Designing a minibinder for a bacterial EthD domain-containing protein

The target is an EthD domain-containing protein from bacteria.

Target sequence: MFTMMTVIRKKPEITTEDFRRFMEFDYGPTYVGLPETREYIQHYLSDVMTDGAELPIDAIVKISFDSKEEMMKALQADSYKKAAKMREEFMRETSVGIHSAVVDKTLRLV

Starting binder sequence: VSIAEIIELLQRANELIRDGSDAGRDEGIRLLEEARDLLEQGDPDTQRRGRRFRELIDEYLEER

This is the structural model for those sequences.
């Protein structure tokens, strides 16, 4: 299982309502439609509970594939390339907005 | 009808709703209803992959 977590910050001019509708009906379905996708979970976030925290995070997304090779195959799809362009409209740039990382270990303690 | 074709309907519907016109919203809602019907009528694989989208469509339409 090859798993990635992605932190997403929306552009400030986009409302939370519009952002979530985009994620639910445009962006998320793209990944669910890829044959290689094994798991796809969106967490929508509000309320910063840490004093002095950086800019709020609007969503955290988990996606899983059978392997890194299957993920690479999935990213060749034209539907994924369309999704990548949609990021530019709704999400802050990579340097301050979207950030993806590979999950090396998942430990469930309860 | 495949899950990919149904997903295209979802994306088109949202595009129309996001446009903000009354006509766009009416057409977008109609496409959401069509997508929901196709998900319900789909083969078992389509129904399994699209179950959460059907539920999301229902929730969206109920809030209106």
């Amino acid at each position: 299982m090859f798993t990635m977590m992605t932190v997403i910050r929306k552009k400030p001019e986009i409302t939370t309502e519009d952002f979530r509708r985009f994620m639910e009906f445009d962006y998320g379905p793209t990944y669910v439609g890829l044959p290689e996708t094994r798991e796809y979970i969106q967490h929508y976030l509000s309320d910063v509970m840490t004093d002095g925290a950086e800019l709020p995070i609007d969503a955290i997304v988990k996606i899983s594939f059978d392997s890194k090779e299957e993920m690479m195959k999935a990213l060749q799809a034209d539907s994924y390339k369309k999704a990548a362009k949609m990021r530019e409209e709704f999400m802050r740039e990579t340097s301050v907005g979207i950030h993806s990382a590979v999950v090396d270990k998942t430990l469930r303690l309860v | 009808v495949s899950i990919a074709e149904i997903i295209e309907l979802l994306q088109r519907a949202n595009e129309l709703i996001r446009d903000g016109s009354d006509a766009g919203r009416d057409e977008g809602i109609r496409l959401l209803e069509e997508a929901r019907d196709l998900l319900e009528q789909g083969d078992p694989d389509t129904q399994r992959r699209g179950r959460r989208f059907r539920e999301l469509i229902d929730e969206y339409l109920e809030e209106r």

All structures and effects described here come from computer prediction, and none has been measured.

1. What does L56P, in helix 3 of the starting binder, do? Result: The swap is predicted to boost binding greatly, and this design becomes the current lead. Proline rests against target E24 and F25, as leucine did. The differences appear in helix 1, where binder L10 now meets F25 and Q11 gains a backbone-to-backbone hydrogen bond with it, while N14 lets go of F25 and D26. Proline constrains the backbone and often bends a helix, so it may help by changing how the binder sits around F25.

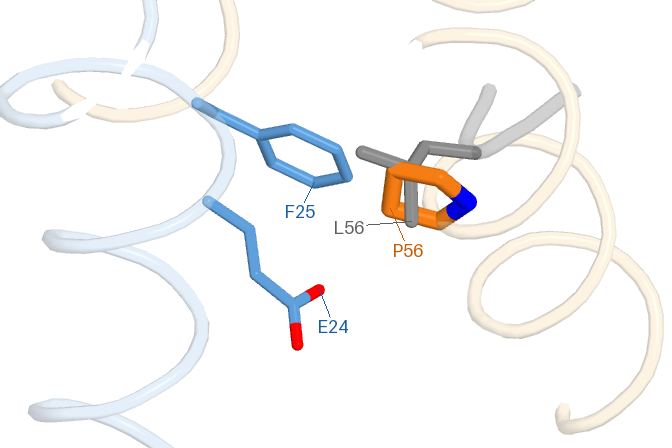
L56P beside target E24 and F25, with the old side chain in gray, the new one in orange and target residues in blue. Throughout, dashed lines are the polar contacts of just the one model drawn; a bond that most other predictions lack is treated as absent in the text.

2. How does the design fare with Q11H in helix 1? Result: The change is computed to be strongly unfavorable, and the lead keeps Q11. This glutamine lies against target D26 and hydrogen-bonds to T30 and to the backbone of F25 and D26. Histidine can also form hydrogen bonds, but its rigid ring may suit that arrangement less well. The model cannot place the variant reliably, so its contacts are unknown.

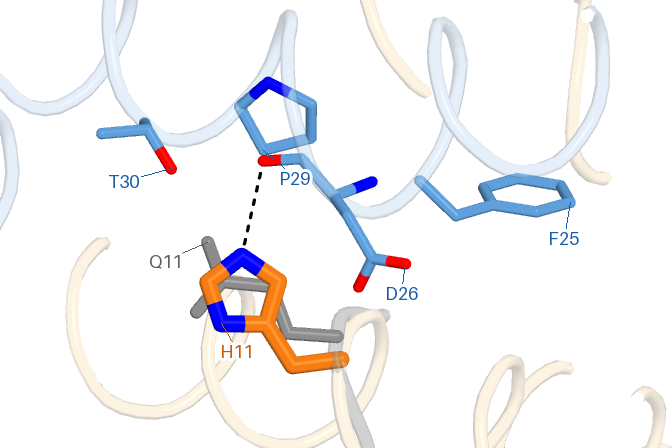
Q11H with target F25, D26, P29 and T30.

3. What happens with N14L, one turn further along helix 1? Result: Predicted binding is sharply diminished, so N14 stays. Asparagine both touches target R21 and hydrogen-bonds to it. Leucine is similar in size but lacks a polar side-chain group, which suggests that a hydrogen-bond partner matters here. That remains an inference, since the variant has no dependable binding position.

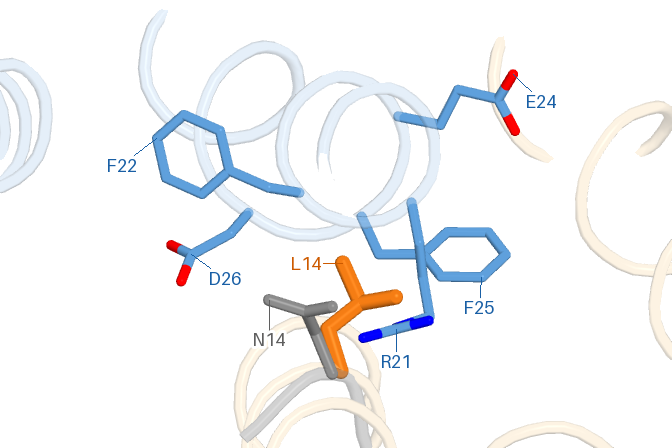
N14L overlaid on the earlier design's pose, with target R21, F22, E24, F25 and D26.

4. What is the effect of I57F in helix 3? Result: This swap is computed to be highly unfavorable and is dropped. Binder I57 only grazes target F25. A phenylalanine might seem a natural partner for that ring, but the prediction no longer settles on a clear complex. The larger side chain may crowd the interface or the binder's own helices.

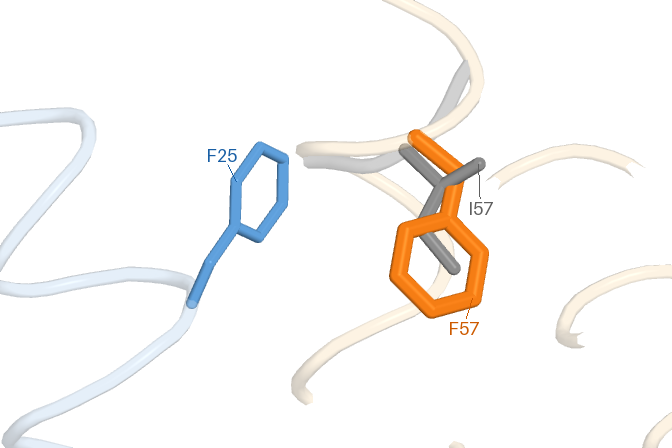
I57F overlaid on the earlier design's pose, with target F25.

5. How does P56V compare with the current lead? Result: Valine is predicted to diminish binding substantially, and proline is retained. Both side chains sit against target E24 and F25, so the contacts do not explain the gap. With leucine and valine both faring worse, proline's effect on the backbone seems a likelier source of its advantage than nonpolar contact alone.

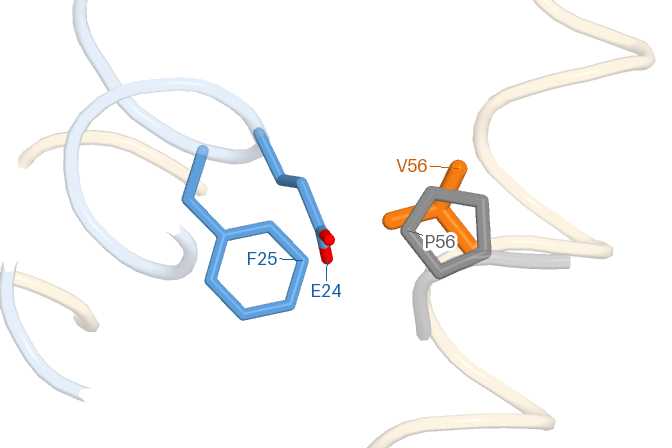
P56V with target E24 and F25.

6. What follows from L10V in helix 1? Result: The computed effect is very unfavorable, and L10 remains. Valine still reaches target F25, but the surrounding contacts shift. Binder Q11 loses its backbone bond to F25 and its close fit against D26, and R18 loses a salt bridge to target E89. New contacts, from binder I7 to V32 and from N14 to F25 and D26, apparently do not compensate. The shorter side chain may make helix 1 settle differently.

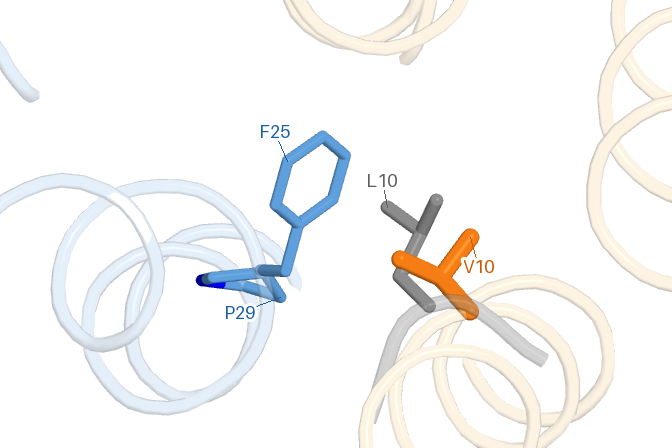
L10V with target F25 and P29.

7. What does F53I do in helix 3? Result: A large drop in binding is predicted, so the lead keeps F53. Its ring covers target P29 and V32, a nonpolar patch on a helix. Isoleucine is also hydrophobic, but it probably cannot replace that broad, flat surface. The variant's placement is too uncertain to show any contacts.

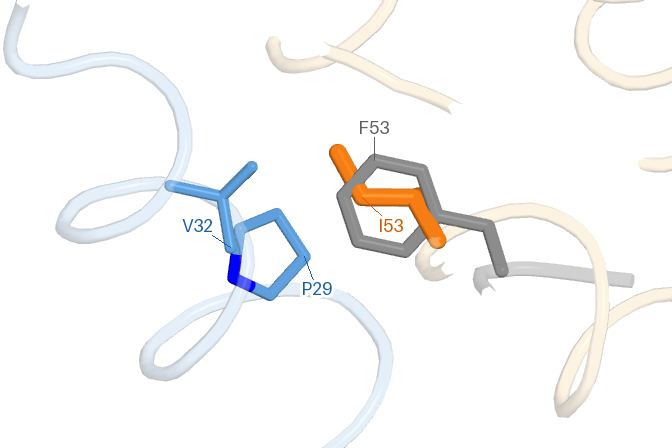
F53I with target P29 and V32.

8. How does the charge reversal R49E in helix 3 turn out? Result: It is computed to be unfavorable and is not carried forward. In the current lead, R49 brushes target V32, G33 and L34, where a helix gives way to a loop. Glutamate makes no lasting contact with the target, although binder N14 regains contact with D26. Helix ends expose backbone carbonyl oxygens, which plausibly suit a long, positive side chain better than a shorter, negative one.

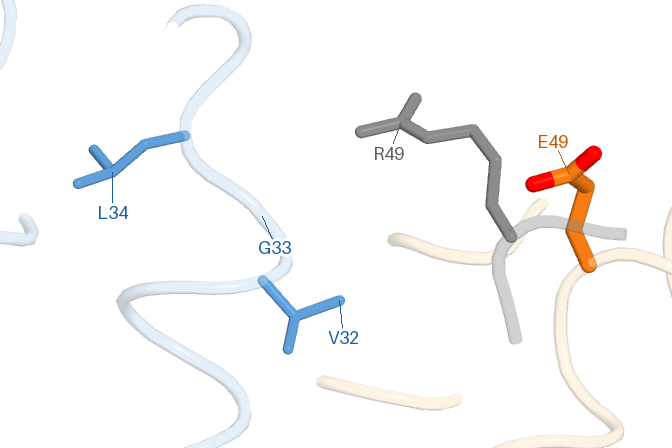
R49E with target V32, G33 and L34.

9. What comes of D45Y, near the start of helix 3? Result: Predicted binding gets a large boost, and the design with P56 and Y45 becomes the current lead. Aspartate had no stable contact with the target, and tyrosine only skims target P35. The bigger change is one turn away, where binder R49 now rests on V32 and hydrogen-bonds to the backbone of L34 and T37. Tyrosine may help position the arginine, and removing a nearby negative charge may also free it to engage the loop.

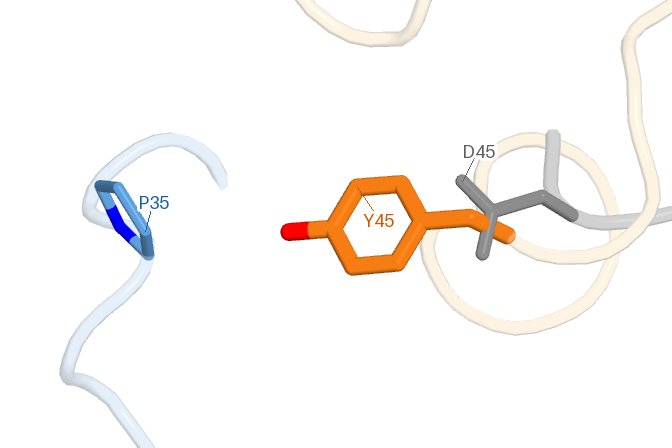
D45Y with target P35.

10. What about L39I in helix 2? Result: The swap is predicted to diminish binding, and leucine stays. Neither residue makes sustained contact with the target, so the interface offers no explanation. Isoleucine branches close to the backbone and is generally less suited to helices, so the cost may arise within the binder's fold.

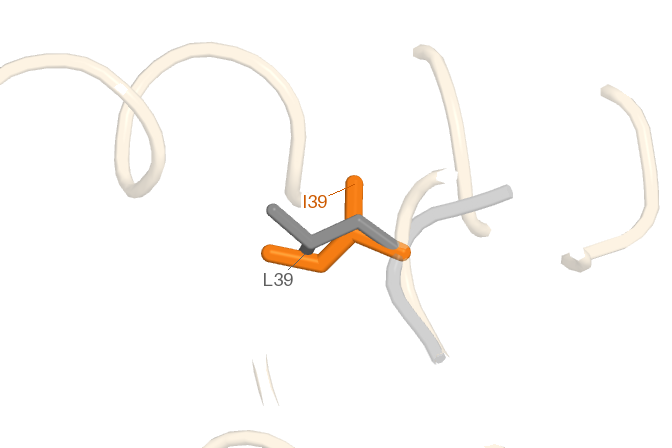
L39I, with no target residue near enough to be drawn.

11. How does Q11H fare now that Y45 is in place? Result: It is computed to be strongly unfavorable here too, and Q11 is kept. Histidine preserves the contact with target D26 and the hydrogen bonds to its backbone and to T30, but the backbone bond to F25 disappears. Binder N14 picks up F25 and D26, and E15 is no longer close to the like charge of D26. These mixed changes do not clearly account for so large a loss, though both histidine designs point to a preference for the flexible glutamine.

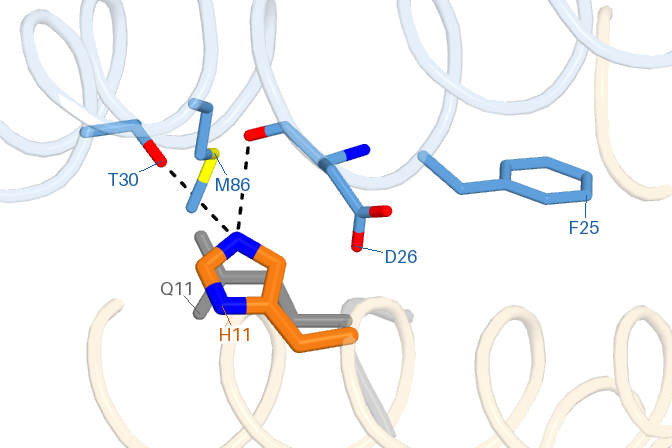
Q11H with target F25, D26, T30 and M86.

12. What is the outcome of Y45L? Result: Leucine is predicted to diminish binding greatly, so the lead retains tyrosine. The light touch on target P35 is gone, and binder R49 no longer lies against V32. Leucine is uncharged too, so removing the original aspartate's charge seems insufficient to explain tyrosine's benefit. Its size or aromatic ring probably contributes.

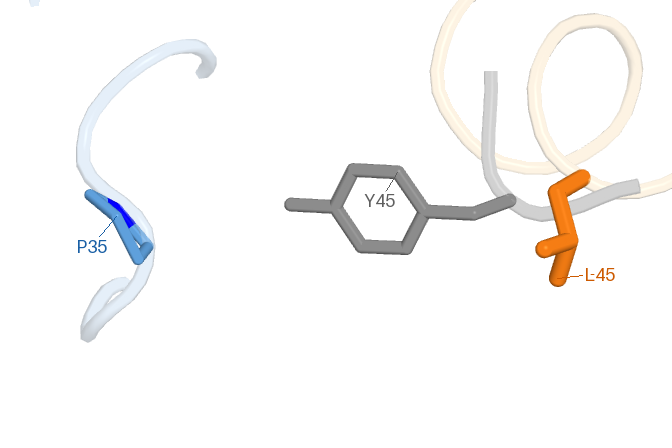
Y45L with target P35.

13. What does L10M do to the current lead? Result: Predicted binding is essentially unchanged, and L10 is kept. Leucine contacts target F25 and P29, whereas methionine contacts only F25. Binder Q11 also loses its backbone bond to F25, so that bond looks dispensable and is unlikely to explain the earlier losses by itself. Taken with valine, this suggests that position 10 needs a nonpolar side chain of sufficient reach.

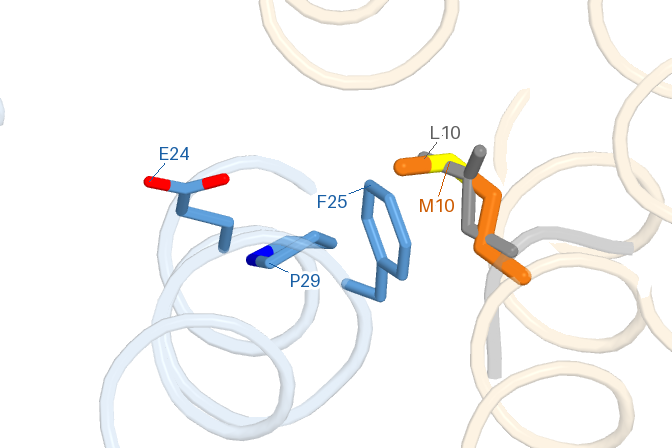
L10M with target E24, F25 and P29.

14. How does I3L, at the start of helix 1, perform? Result: The swap is computed to be about neutral and is not adopted. Isoleucine has no persistent target contact, while leucine just reaches target V32 and G33. Binder Q11 loses its bonds to the backbone of F25 and D26, and R49 comes away from V32. The changes may offset one another, or these contacts may individually matter little.

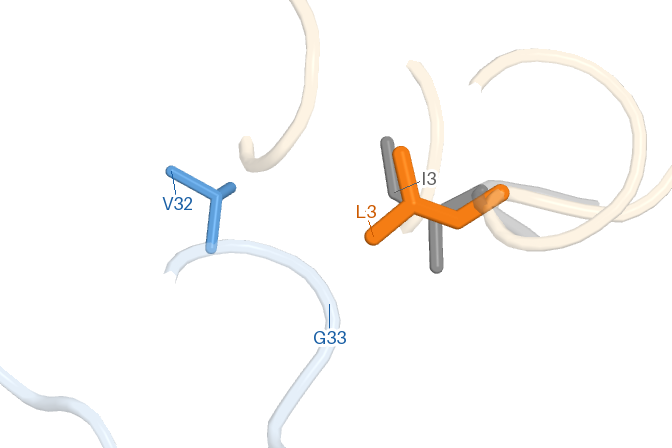
I3L with target V32 and G33.

15. What is the effect of the charge reversal E59R in helix 3? Result: The computed effect is unfavorable, and E59 stays. Glutamate sits near the like charge of target E24, and arginine turns that pairing into a salt bridge, while binder Q11 loses its backbone bond to F25. The contacts do not readily explain the loss. An exposed salt bridge often gains little, and arginine may upset the charge balance along the binder's own helix.

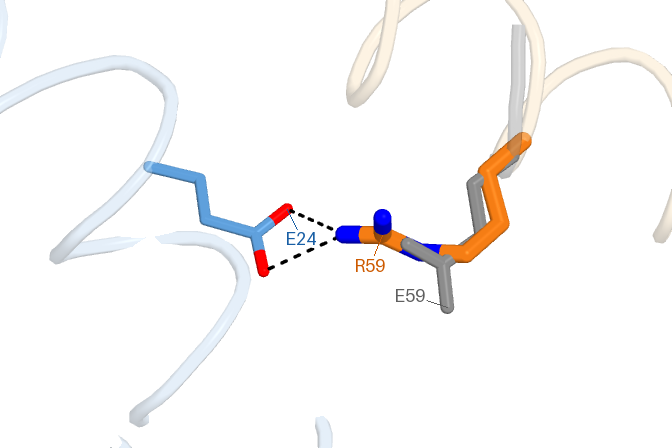
E59R with target E24.

16. What happens with P56K? Result: Binding is predicted to diminish steeply, and proline remains. Lysine could in principle pair with target E24, one of the residues P56 touches, but no trustworthy arrangement of the complex emerges. Like leucine and valine, it lacks proline's backbone constraint, and it would also bring a charge next to target F25.

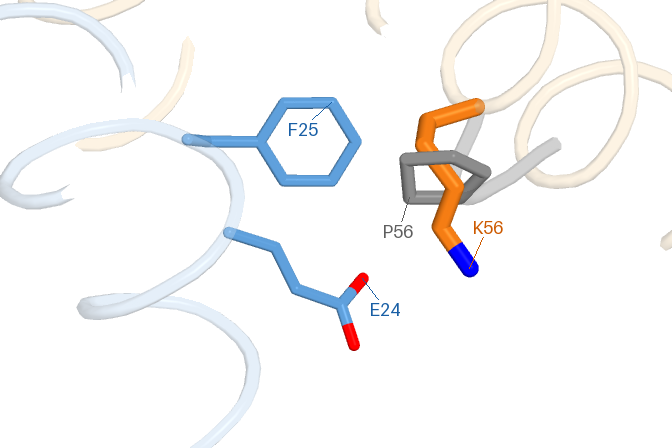
P56K with target E24 and F25.

The best design overall carries L56P and D45Y. It has a confidently modelled interface and is predicted to bind far better than the starting binder.

Final binder sequence: VSIAEIIELLQRANELIRDGSDAGRDEGIRLLEEARDLLEQGDPYTQRRGRRFREPIDEYLEER

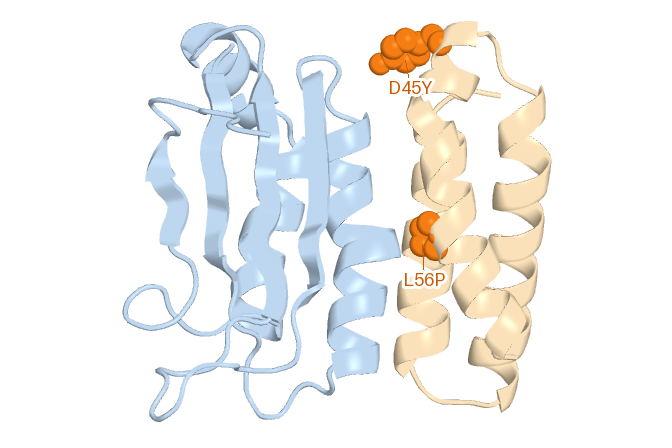
The whole final complex, with the target in pale blue, the binder in pale orange and the side chains that differ from the start as orange spheres.

What does this target want from a binder? The predictions favor nonpolar cover over target F25, P29 and V32. Binder L10, L32, P56 and Y60 gather around F25, I7 and L10 meet P29, and F53 spans P29 and V32. Position 10 accepts leucine or methionine, position 53 prefers its aromatic ring to isoleucine, and proline is the best residue tried at 56.

Around that patch, the predictions favor well-placed polar groups: binder Q11 toward target D26 and T30, N14 toward R21, and R49 toward the backbone of V32, L34 and T37, with tyrosine at 45 beside P35. Binder I17 also meets R21, and R18 pairs with E89 and rests on F90, although I7, I17, R18, L32 and Y60 were never varied.

The predictions argue against shortening L10 to valine, enlarging I57 to phenylalanine, putting histidine at 11, making 14 nonpolar or reversing the charge at 49. They also show that a new salt bridge, as in E59R, need not help, and that a conservative swap away from the target, as in L39I, can still carry a cost.